Scientist: A tyrosine on a helix of our target, a HEPN domain-containing protein, lies where all three CDR loops of a nanobody binder meet.

The target is: MDKDEWFKQADYDMDTAEFMFSGERYFYSVFMCHLSIEKALKGLYIRKFKDAPPKTHNLLYLLEFIDLELTEDTYDFVFTLNRVSVLTRYPDDLQKMLEDYNKEKTNEILGKGKELLKWLKSK

The starting binder is: EVQLVESGGGLVQPGRSLTLSCAASGSISDYDLLGWYRQAPGKQRELVAAILEDRTKYADSVKGRFTISRDNAKNSIYLQMNSLRPEDTALYYCARGEEDEPLYRYWGQGTQVTVSS

Folding the sequences together gives this model.
């Protein structure tokens, strides 16, 4: 799978995150946002190394290999998004997840995620 | 508490080889981010090599000369250093990040490598 295919799938996953948001499936919107960014980073990995990316879901580990220069705000967002990805895959309590990922918080994450995806694809 | 203990440093002549070892007190896995860093006097600590799964990364200054590896069964991380140069003189640290952790959470105390004629 080359960079263009990774980016194509990253776009599809971000579109899915927006679809989940419109359907009020907020923590799944966050999950798809994380997956979109993961695939974009894997696309950048294969461009740099010409080899299959690691299977990890840890965005910080992918960034370590790619050597992108991030602003502090962007790094903090990736750090936050990386932490929530585990919670959205294997929630301990569904009601708690629904309360923690309300419309307002999810919209903020989605907005920042779309900006980050655009930035990653410009590299 | 995870502990990392480096060994294998020493004084060697240019052009020779050394193998550094790092023993971890707990089990390591393919999903851990493992690395070797070095710090020369008066310089910032810099990445030498990293390994995640079967994927490796090397600093440009050591690419082709150094090889990182791990043996999960022995809870050990290795750095094979070939064709050593005086510029490789530094304190070498082993570092580990576990799955779902930020980058390198755990660091060893370091082992000194000195390359001199």
């Amino acid at each position: 799978m080359d960079k263009d295919e990774w980016f194509k799938q990253a776009d599809y996953d971000m579109d899915t995150a927006e679809f989940m948001f419109s359907g009020e499936r907020y923590f799944y919107s966050v999950f798809m946002c994380h997956l979109s960014i993961e695939k974009a980073l894997k696309g950048l990995y294969i461009r740099k190394f010409k080899d299959a990316p690691p299977k990890t879901h840890n965005l910080l580990y992918l960034l370590e290999f790619i050597d992108l220069e991030l602003t502090e705000d962007t790094y903090d967002f990736v750090f936050t998004l990386n932490r929530v990805s585990v919670l959205t895959r294997y929630p301990d309590d569904l009601q708690k997840m629904l309360e923690d990922y309300n419309k307002e918080k999810t919209n903020e994450i989605l907005g920042k995620g779309k900006e980050l995806l655009k930035w990653l694809k410009s590299k | 508490e995870v502990q990392l203990v480096e060994s294998g440093g020493g004084l060697v002549q240019p052009g020779r080889s050394l193998t550094l070892s790092c023993a971890a007190s707990g089990s390591i896995s393919d999903y851990d981010l493992l690395g070797w860093y070095r710090q020369a006097p008066g310089k910032q600590r810099e990445l030498v090599a990293a390994i995640l799964e079967d994927r490796t990364k090397y600093a440009d200054s050591v690419k082709g000369r150094f090889t990182i590896s791990r043996d999960n069964a022995k809870n050990s991380i290795y750095l094979q250093m070939n064709s050593l140069r005086p510029e490789d003189t530094a304190l070498y640290y082993c570092a580990r990040g576990e799955e779902d952790e930020p980058l390198y959470r755990y660091w060893g105390q370091g082992t000194q490598v000195t390359v001199s004629s």

Colleague: That is target Tyr61, near Glu64 and Phe65, counting sequentially along each chain without antibody numbering. All structures and binding effects here are computed predictions, not laboratory measurements.

Scientist: Binder Pro102, in CDR3, rests against target Phe79. Judge p.Pro102Asp: does binding drop?

Colleague: No, predicted binding holds about steady. Aspartate still meets Phe79, so the proline ring seems dispensable. The starting design remains the current lead.

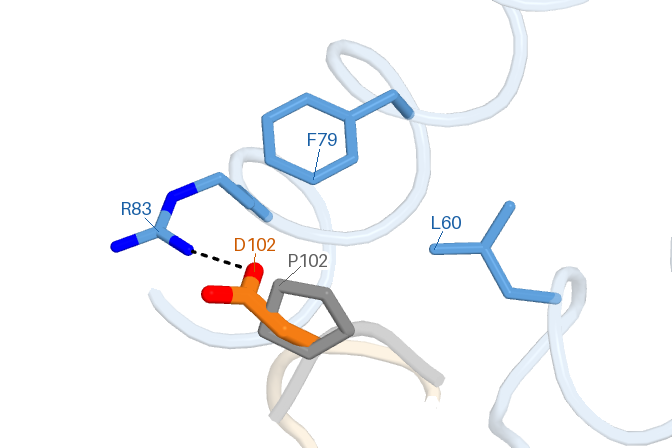
The p.Pro102Asp site, with the old side chain gray, the new one orange, and target Leu60, Phe79 and Arg83 blue. In every panel, a dashed line is a polar contact in that particular model; some don't hold up in repeat predictions, and the text doesn't count them.

Scientist: Binder Tyr31, in CDR1, only grazes target Tyr61. Might p.Tyr31Asp make a weaker binder?

Colleague: Stronger, in fact, by prediction, and it becomes the current lead. Asp31 is just as peripheral, but binder Leu33 and Tyr104 engage target Glu64, while binder Glu101 loses its backbone hydrogen bonds. Any benefit is probably indirect.

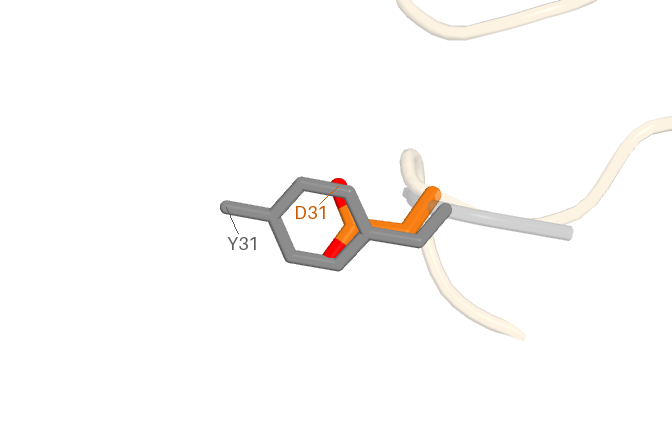
The p.Tyr31Asp site, with no target residue near enough to draw.

Scientist: Binder Arg55, in CDR2, contacts target Tyr45, Ala52 and Pro54. In CDR3, Glu101 skims target Leu60 and Phe79, and Arg105 has no stable partner. Label p.Arg55Lys + p.Glu101Ser + p.Arg105Lys as gain, loss or neutral.

Colleague: A predicted gain, and all three carry forward. Binder Lys55 keeps arginine's hydrogen bond to the target's Ala52 backbone and adds a salt bridge to Asp51. That charge pairing may help, but no substitution can be credited separately.

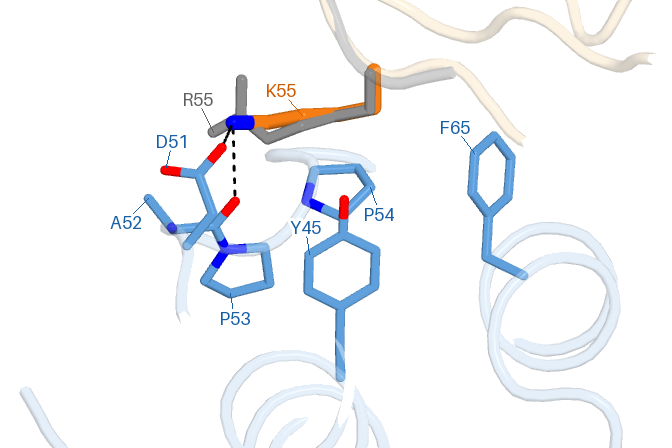
The p.Arg55Lys site beside target Tyr45, Asp51, Ala52 and Pro54.

Scientist: Binder Glu53, in CDR2, hydrogen-bonds to the backbone of target Lys55 and Thr56. In CDR3, Glu98 brushes target Tyr61 and Glu99 meets target Val86. Does binding drop with p.Glu53His + p.Glu98Phe + p.Glu99Leu?

Colleague: Yes, predicted binding drops sharply, so the lead stands. No reliable placement emerges, leaving no contacts to explain the effect of replacing these three acids.

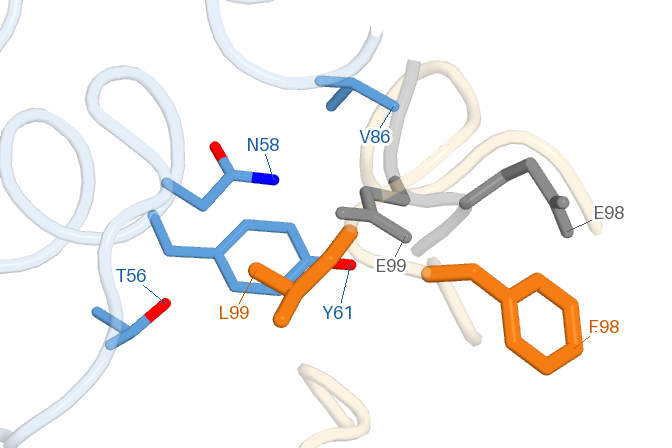
The p.Glu98Phe + p.Glu99Leu sites, overlaid on the earlier pose, with target Thr56, Asn58, Tyr61 and Val86.

Scientist: Binder Leu52, in CDR2, nestles among target Pro54, Thr56, Tyr61 and Phe65. Could you tell me whether p.Leu52Tyr weakens binding?

Colleague: Yes, it is modelled as weaker and set aside. Tyrosine keeps those neighbours, but binder Glu53 loses its bond to target Thr56. The larger ring may nudge the loop out of position.

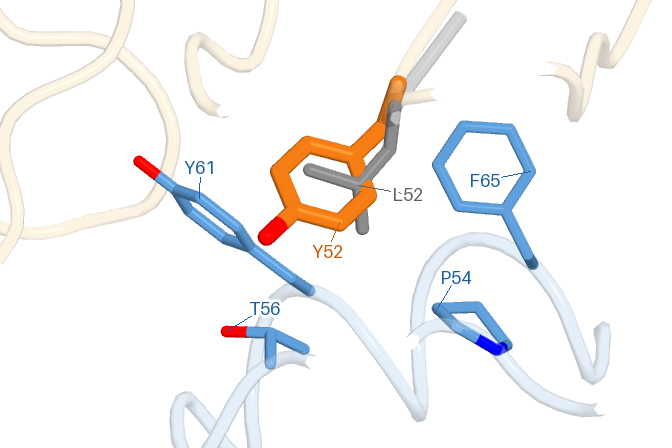
The p.Leu52Tyr site among target Pro54, Thr56, Tyr61 and Phe65.

Scientist: Binder Ser101 hardly reaches target Leu60 and Phe79. Is p.Ser101Leu a gain, a loss or neutral?

Colleague: Neutral in the prediction, so serine stays. Leucine settles against Phe79, but that hydrophobic contact apparently adds little.

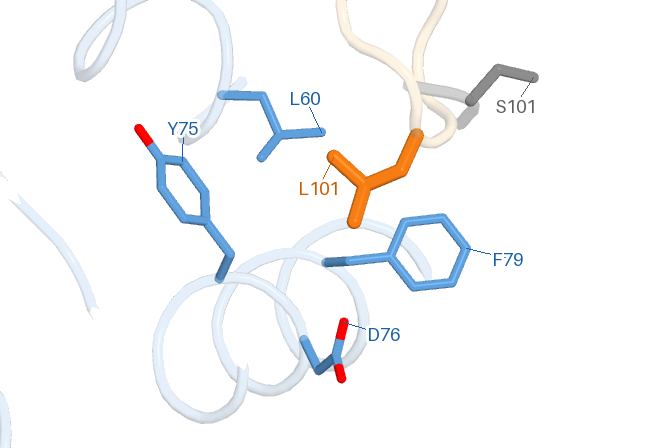
The p.Ser101Leu site, with the old binder overlaid on the new pose, near target Leu60, Tyr75 and Phe79.

Scientist: In the current lead, CDR3's Tyr104 makes only slight contact with target Glu64. Judge p.Tyr104Trp: does binding drop?

Colleague: No, predicted binding climbs, making this the current lead. Tryptophan lies against Glu64 and hydrogen-bonds to it, plausibly because its broad ring offers both surface and an NH donor. Binder Lys57 also gains a salt bridge to Glu64, and binder Leu33 and Ala50 meet target Phe65.

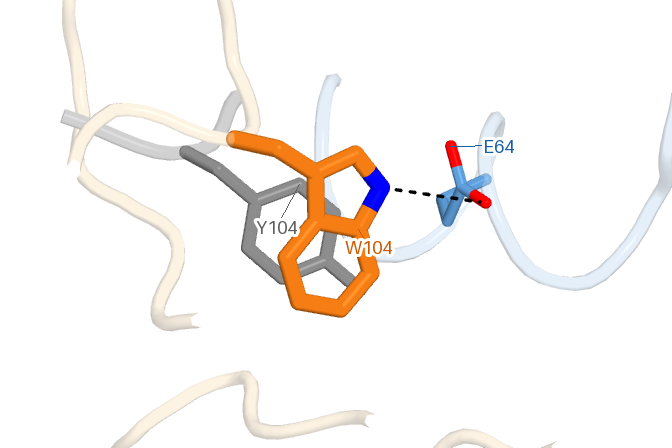
The p.Tyr104Trp site beside target Glu64.

Scientist: Binder Glu53 lies along target Pro54 and Lys55, bonding to that loop's backbone. I wonder whether p.Glu53Ser makes a weaker binder.

Colleague: Yes, weaker by prediction, so glutamate stays. Serine makes no lasting contact with the target and is probably too short to span the gap.

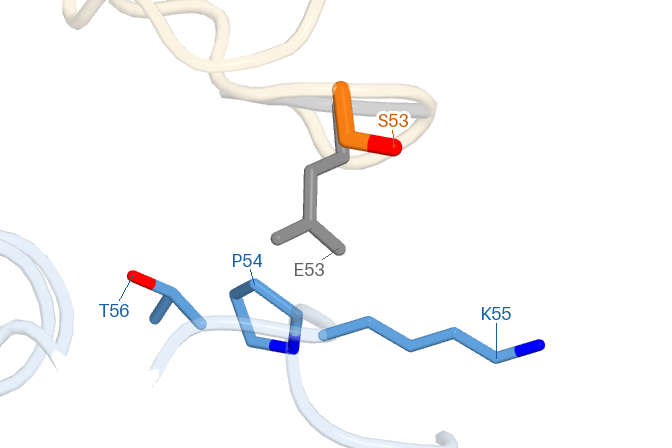
The p.Glu53Ser site facing target Pro54, Lys55 and Thr56.

Scientist: Binder Leu33, in CDR1, touches target Tyr61, Glu64 and Phe65. In CDR3, Leu103 covers target Leu60, Tyr61 and Glu64, and Trp104 bonds to Glu64. How would you label p.Leu33His + p.Leu103Glu + p.Trp104Tyr?

Colleague: A large predicted loss, and none is kept. Binder His33 and Tyr104 hydrogen-bond to Glu64, but histidine misses Phe65, and binder Glu103 only grazes Tyr61. Lost hydrophobic packing and an acid near Glu64 could both contribute, though their effects cannot be separated.

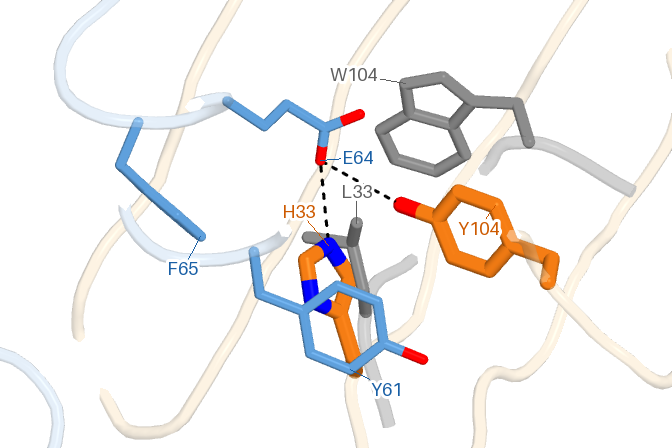
The p.Leu33His + p.Trp104Tyr sites with target Tyr61, Glu64 and Phe65.

Scientist: Binder Glu53 reaches the backbone of both target Lys55 and Thr56. Does binding drop with p.Glu53Asp?

Colleague: Yes, computed binding drops, and the lead stands. Aspartate retains the Lys55 bond but loses the one to Thr56. Since the charge is unchanged, reach seems to matter, as serine also suggests.

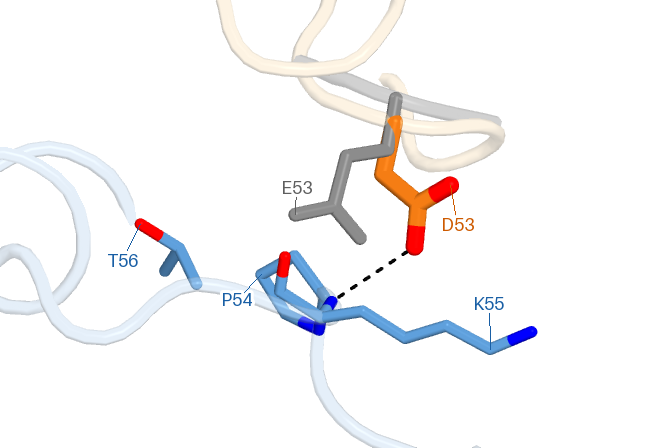
The p.Glu53Asp site facing target Pro54, Lys55 and Thr56.

Scientist: Binder Ala50, in CDR2, sits against target Phe65. Would p.Ala50Val make the binder weaker?

Colleague: Not weaker, just about equivalent as modelled, so alanine stays. Valine keeps that contact, while binder Leu33 loses target Glu64 and Phe65, and binder Lys55 picks up Phe65. A little extra bulk seems tolerable.

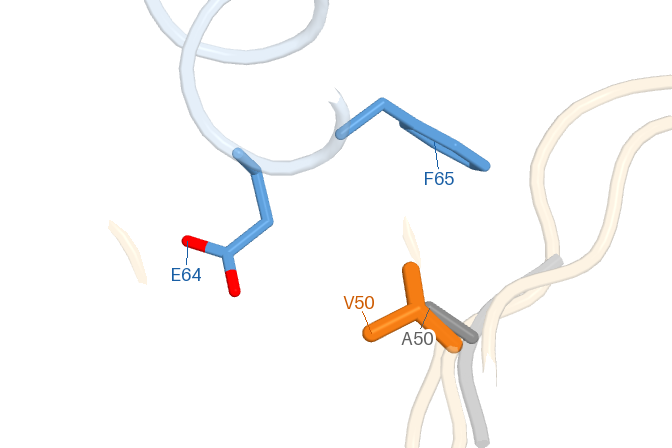
The p.Ala50Val site beside target Glu64 and Phe65.

Scientist: Binder Leu33 spans target Tyr61, Glu64 and Phe65. Label p.Leu33Phe: gain, loss or neutral?

Colleague: A predicted loss, so it is not kept. Phenylalanine touches the same residues, but binder Trp104 loses its hold on Glu64, and binder Ala50 parts from Phe65. The ring probably crowds its neighbours.

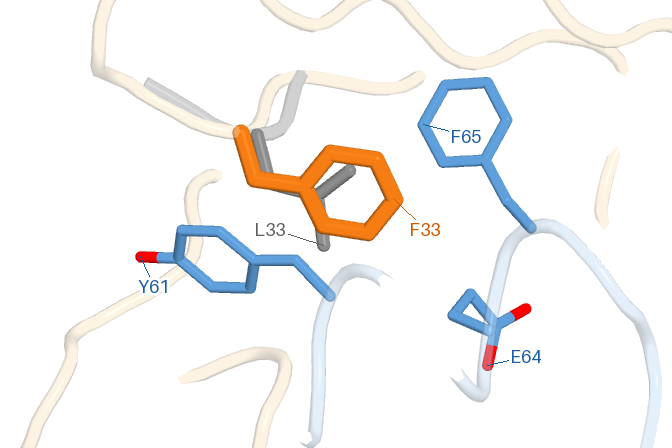
The p.Leu33Phe site against target Tyr61, Glu64 and Phe65.

Scientist: From that same leucine and its contacts, judge p.Leu33Val: does binding drop?

Colleague: Yes, steeply in the prediction, and leucine stays. Valine reaches only target Tyr61. Together with phenylalanine, this suggests that being hydrophobic is not enough here: the side chain needs leucine's length without extra bulk.

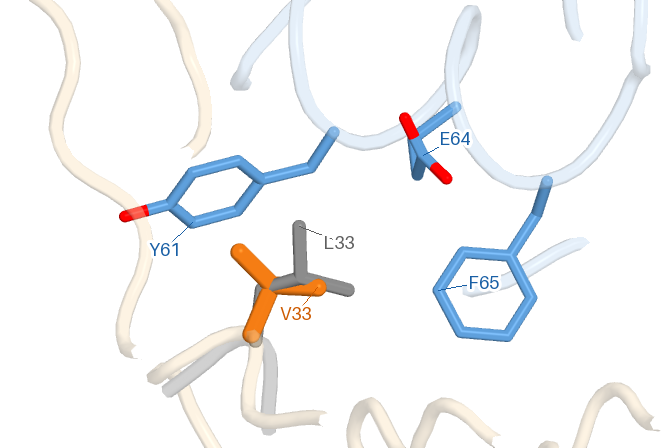
The p.Leu33Val site with target Tyr61, Glu64 and Phe65.

Scientist: Binder Lys55 pairs with target Asp51, bonds to the Ala52 backbone and touches Pro54. Might p.Lys55Gln weaken binding?

Colleague: Yes, weaker binding is expected, so lysine stays. Glutamine keeps the Ala52 and Pro54 contacts and hydrogen-bonds to target Tyr45, but the salt bridge disappears. A neutral amide apparently cannot make up for the charge.

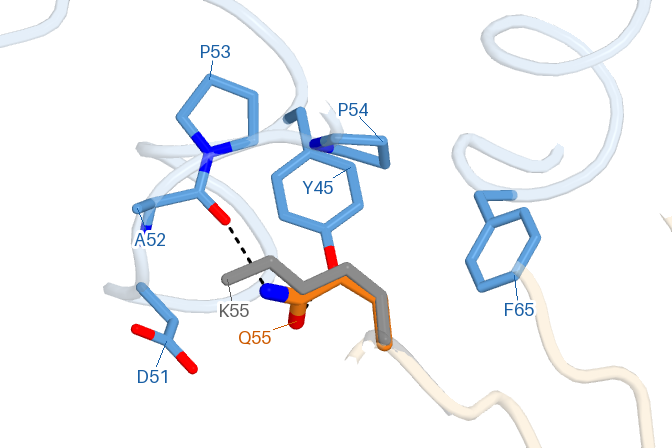
The p.Lys55Gln site beside target Tyr45, Asp51, Ala52 and Pro54.

Scientist: Binder Ser101 now just brushes target Phe79. Is p.Ser101Tyr a gain, a loss or neutral?

Colleague: Neutral as computed, leaving the lead unchanged. Tyrosine reaches target Tyr75, yet, as with leucine, more contact on this flank seems to count for little.

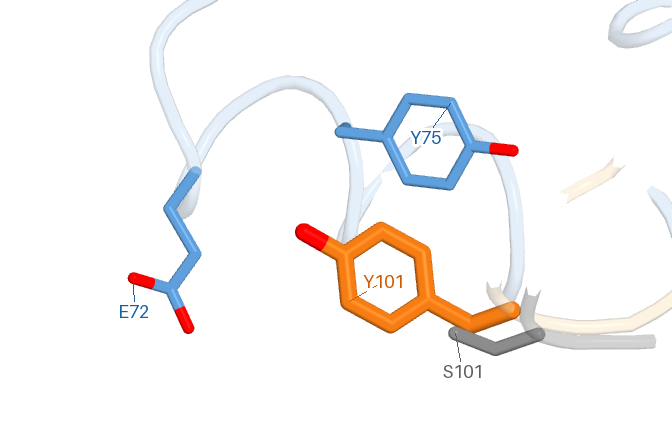
The p.Ser101Tyr site near target Glu72 and Tyr75.

Scientist: Binder Leu103 lies across target Leu60, Tyr61 and Glu64. Judge p.Leu103Asn: does binding drop?

Colleague: No, predicted binding holds roughly steady, and the lead keeps leucine. Asparagine only skims target Glu64 and Tyr75. Binder Pro102 gains contact with target Phe79, but the contacts do not really explain this tolerance.

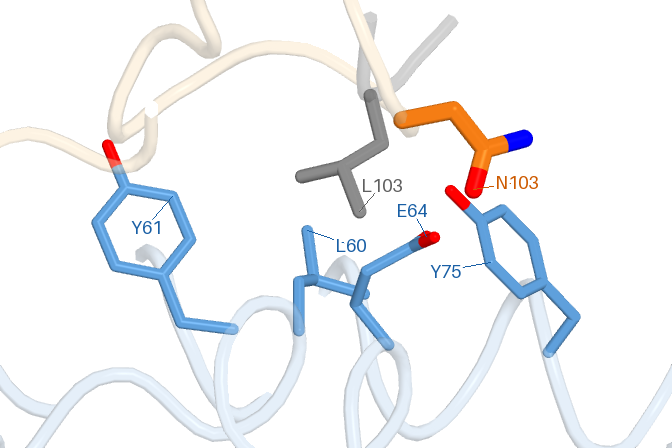
The p.Leu103Asn site with target Leu60, Tyr61, Glu64 and Tyr75.

Scientist: Binder Gly97, in CDR3, scarcely meets target Tyr61. Could you tell me whether p.Gly97Phe makes a weaker binder?

Colleague: Yes, it is predicted to be weaker, so glycine stays. Phenylalanine takes over target Leu60, Tyr61 and Glu64 from binder Leu103. Since losing that leucine's packing is tolerated in the asparagine design, crowding or loop strain may be the cause.

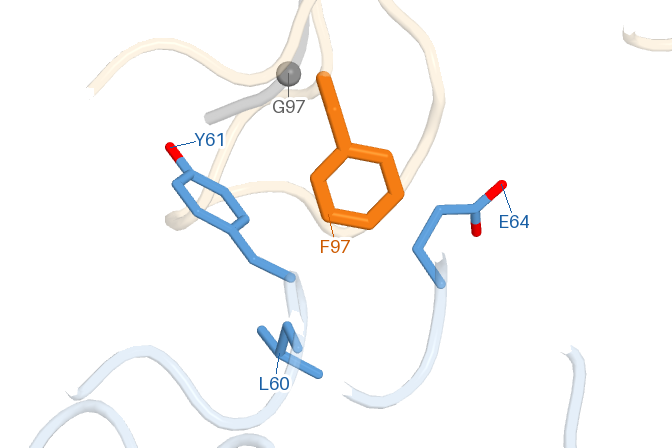
The p.Gly97Phe site against target Leu60, Tyr61 and Glu64.

Scientist: Binder Ala50 contacts target Phe65. What label does p.Ala50Tyr get?

Colleague: A large predicted loss, and alanine stays. Tyrosine contacts target Glu64 and Phe65 and bonds to the Glu64 backbone, but binder Leu33 loses both residues, and binder Lys57 loses its Glu64 salt bridge. Valine sheds the same Leu33 contacts without evident cost, so the ring's greater bulk and wider disruption are likelier reasons.

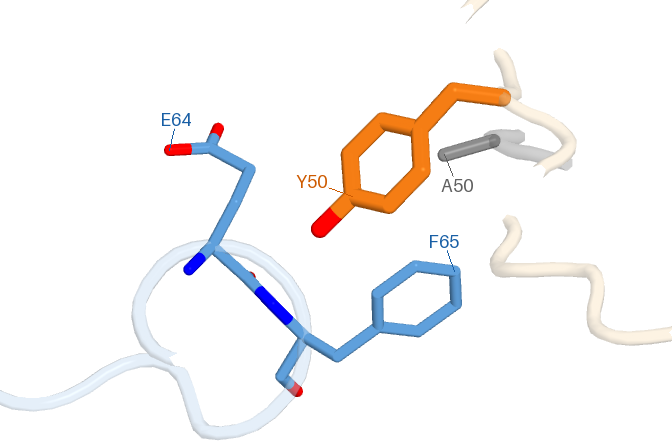
The p.Ala50Tyr site beside target Glu64 and Phe65.

Scientist: Which design comes out best overall?

Colleague: The one carrying p.Tyr31Asp + p.Arg55Lys + p.Glu101Ser + p.Tyr104Trp + p.Arg105Lys. Its predicted binding is far better than the starting design's, and its interface is modelled with confidence.

Its sequence is: EVQLVESGGGLVQPGRSLTLSCAASGSISDDDLLGWYRQAPGKQRELVAAILEDKTKYADSVKGRFTISRDNAKNSIYLQMNSLRPEDTALYYCARGEEDSPLWKYWGQGTQVTVSS

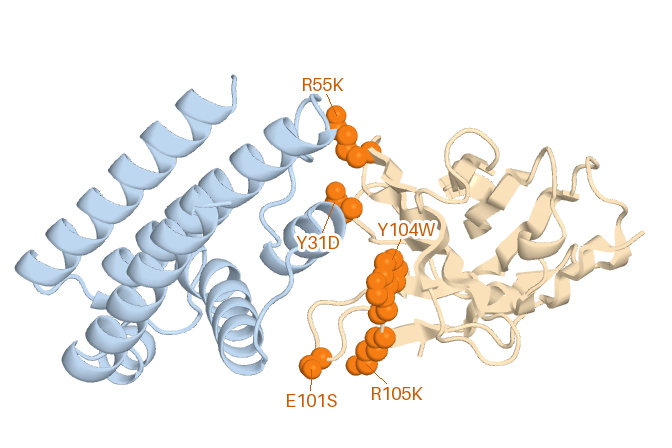
The whole final complex, target pale blue and binder pale orange, with side chains that differ from the start as orange spheres.

Scientist: So what does this target want from a binder?

Colleague: Around the target's helical Tyr61 and Phe65, the predictions favor closely fitted aliphatic side chains: leucines at binder positions 33 and 52, and something small at 50. For target Glu64, they favor binder Trp104, alongside binder Lys57, which also pairs with target Asp67. Along the target's loop, they favor a full-length glutamate at binder 53 to reach the backbone, and a positive lysine at binder 55 opposite target Asp51.

Binder positions 101 to 103 tolerate the single substitutions tried, and aspartate is preferred to tyrosine at 31, perhaps indirectly. The predictions argue against shortening binder residues 33 or 53, neutralizing 55, or putting aromatic rings at 33, 50, 52 or 97, where their contacts come at the expense of their neighbours'.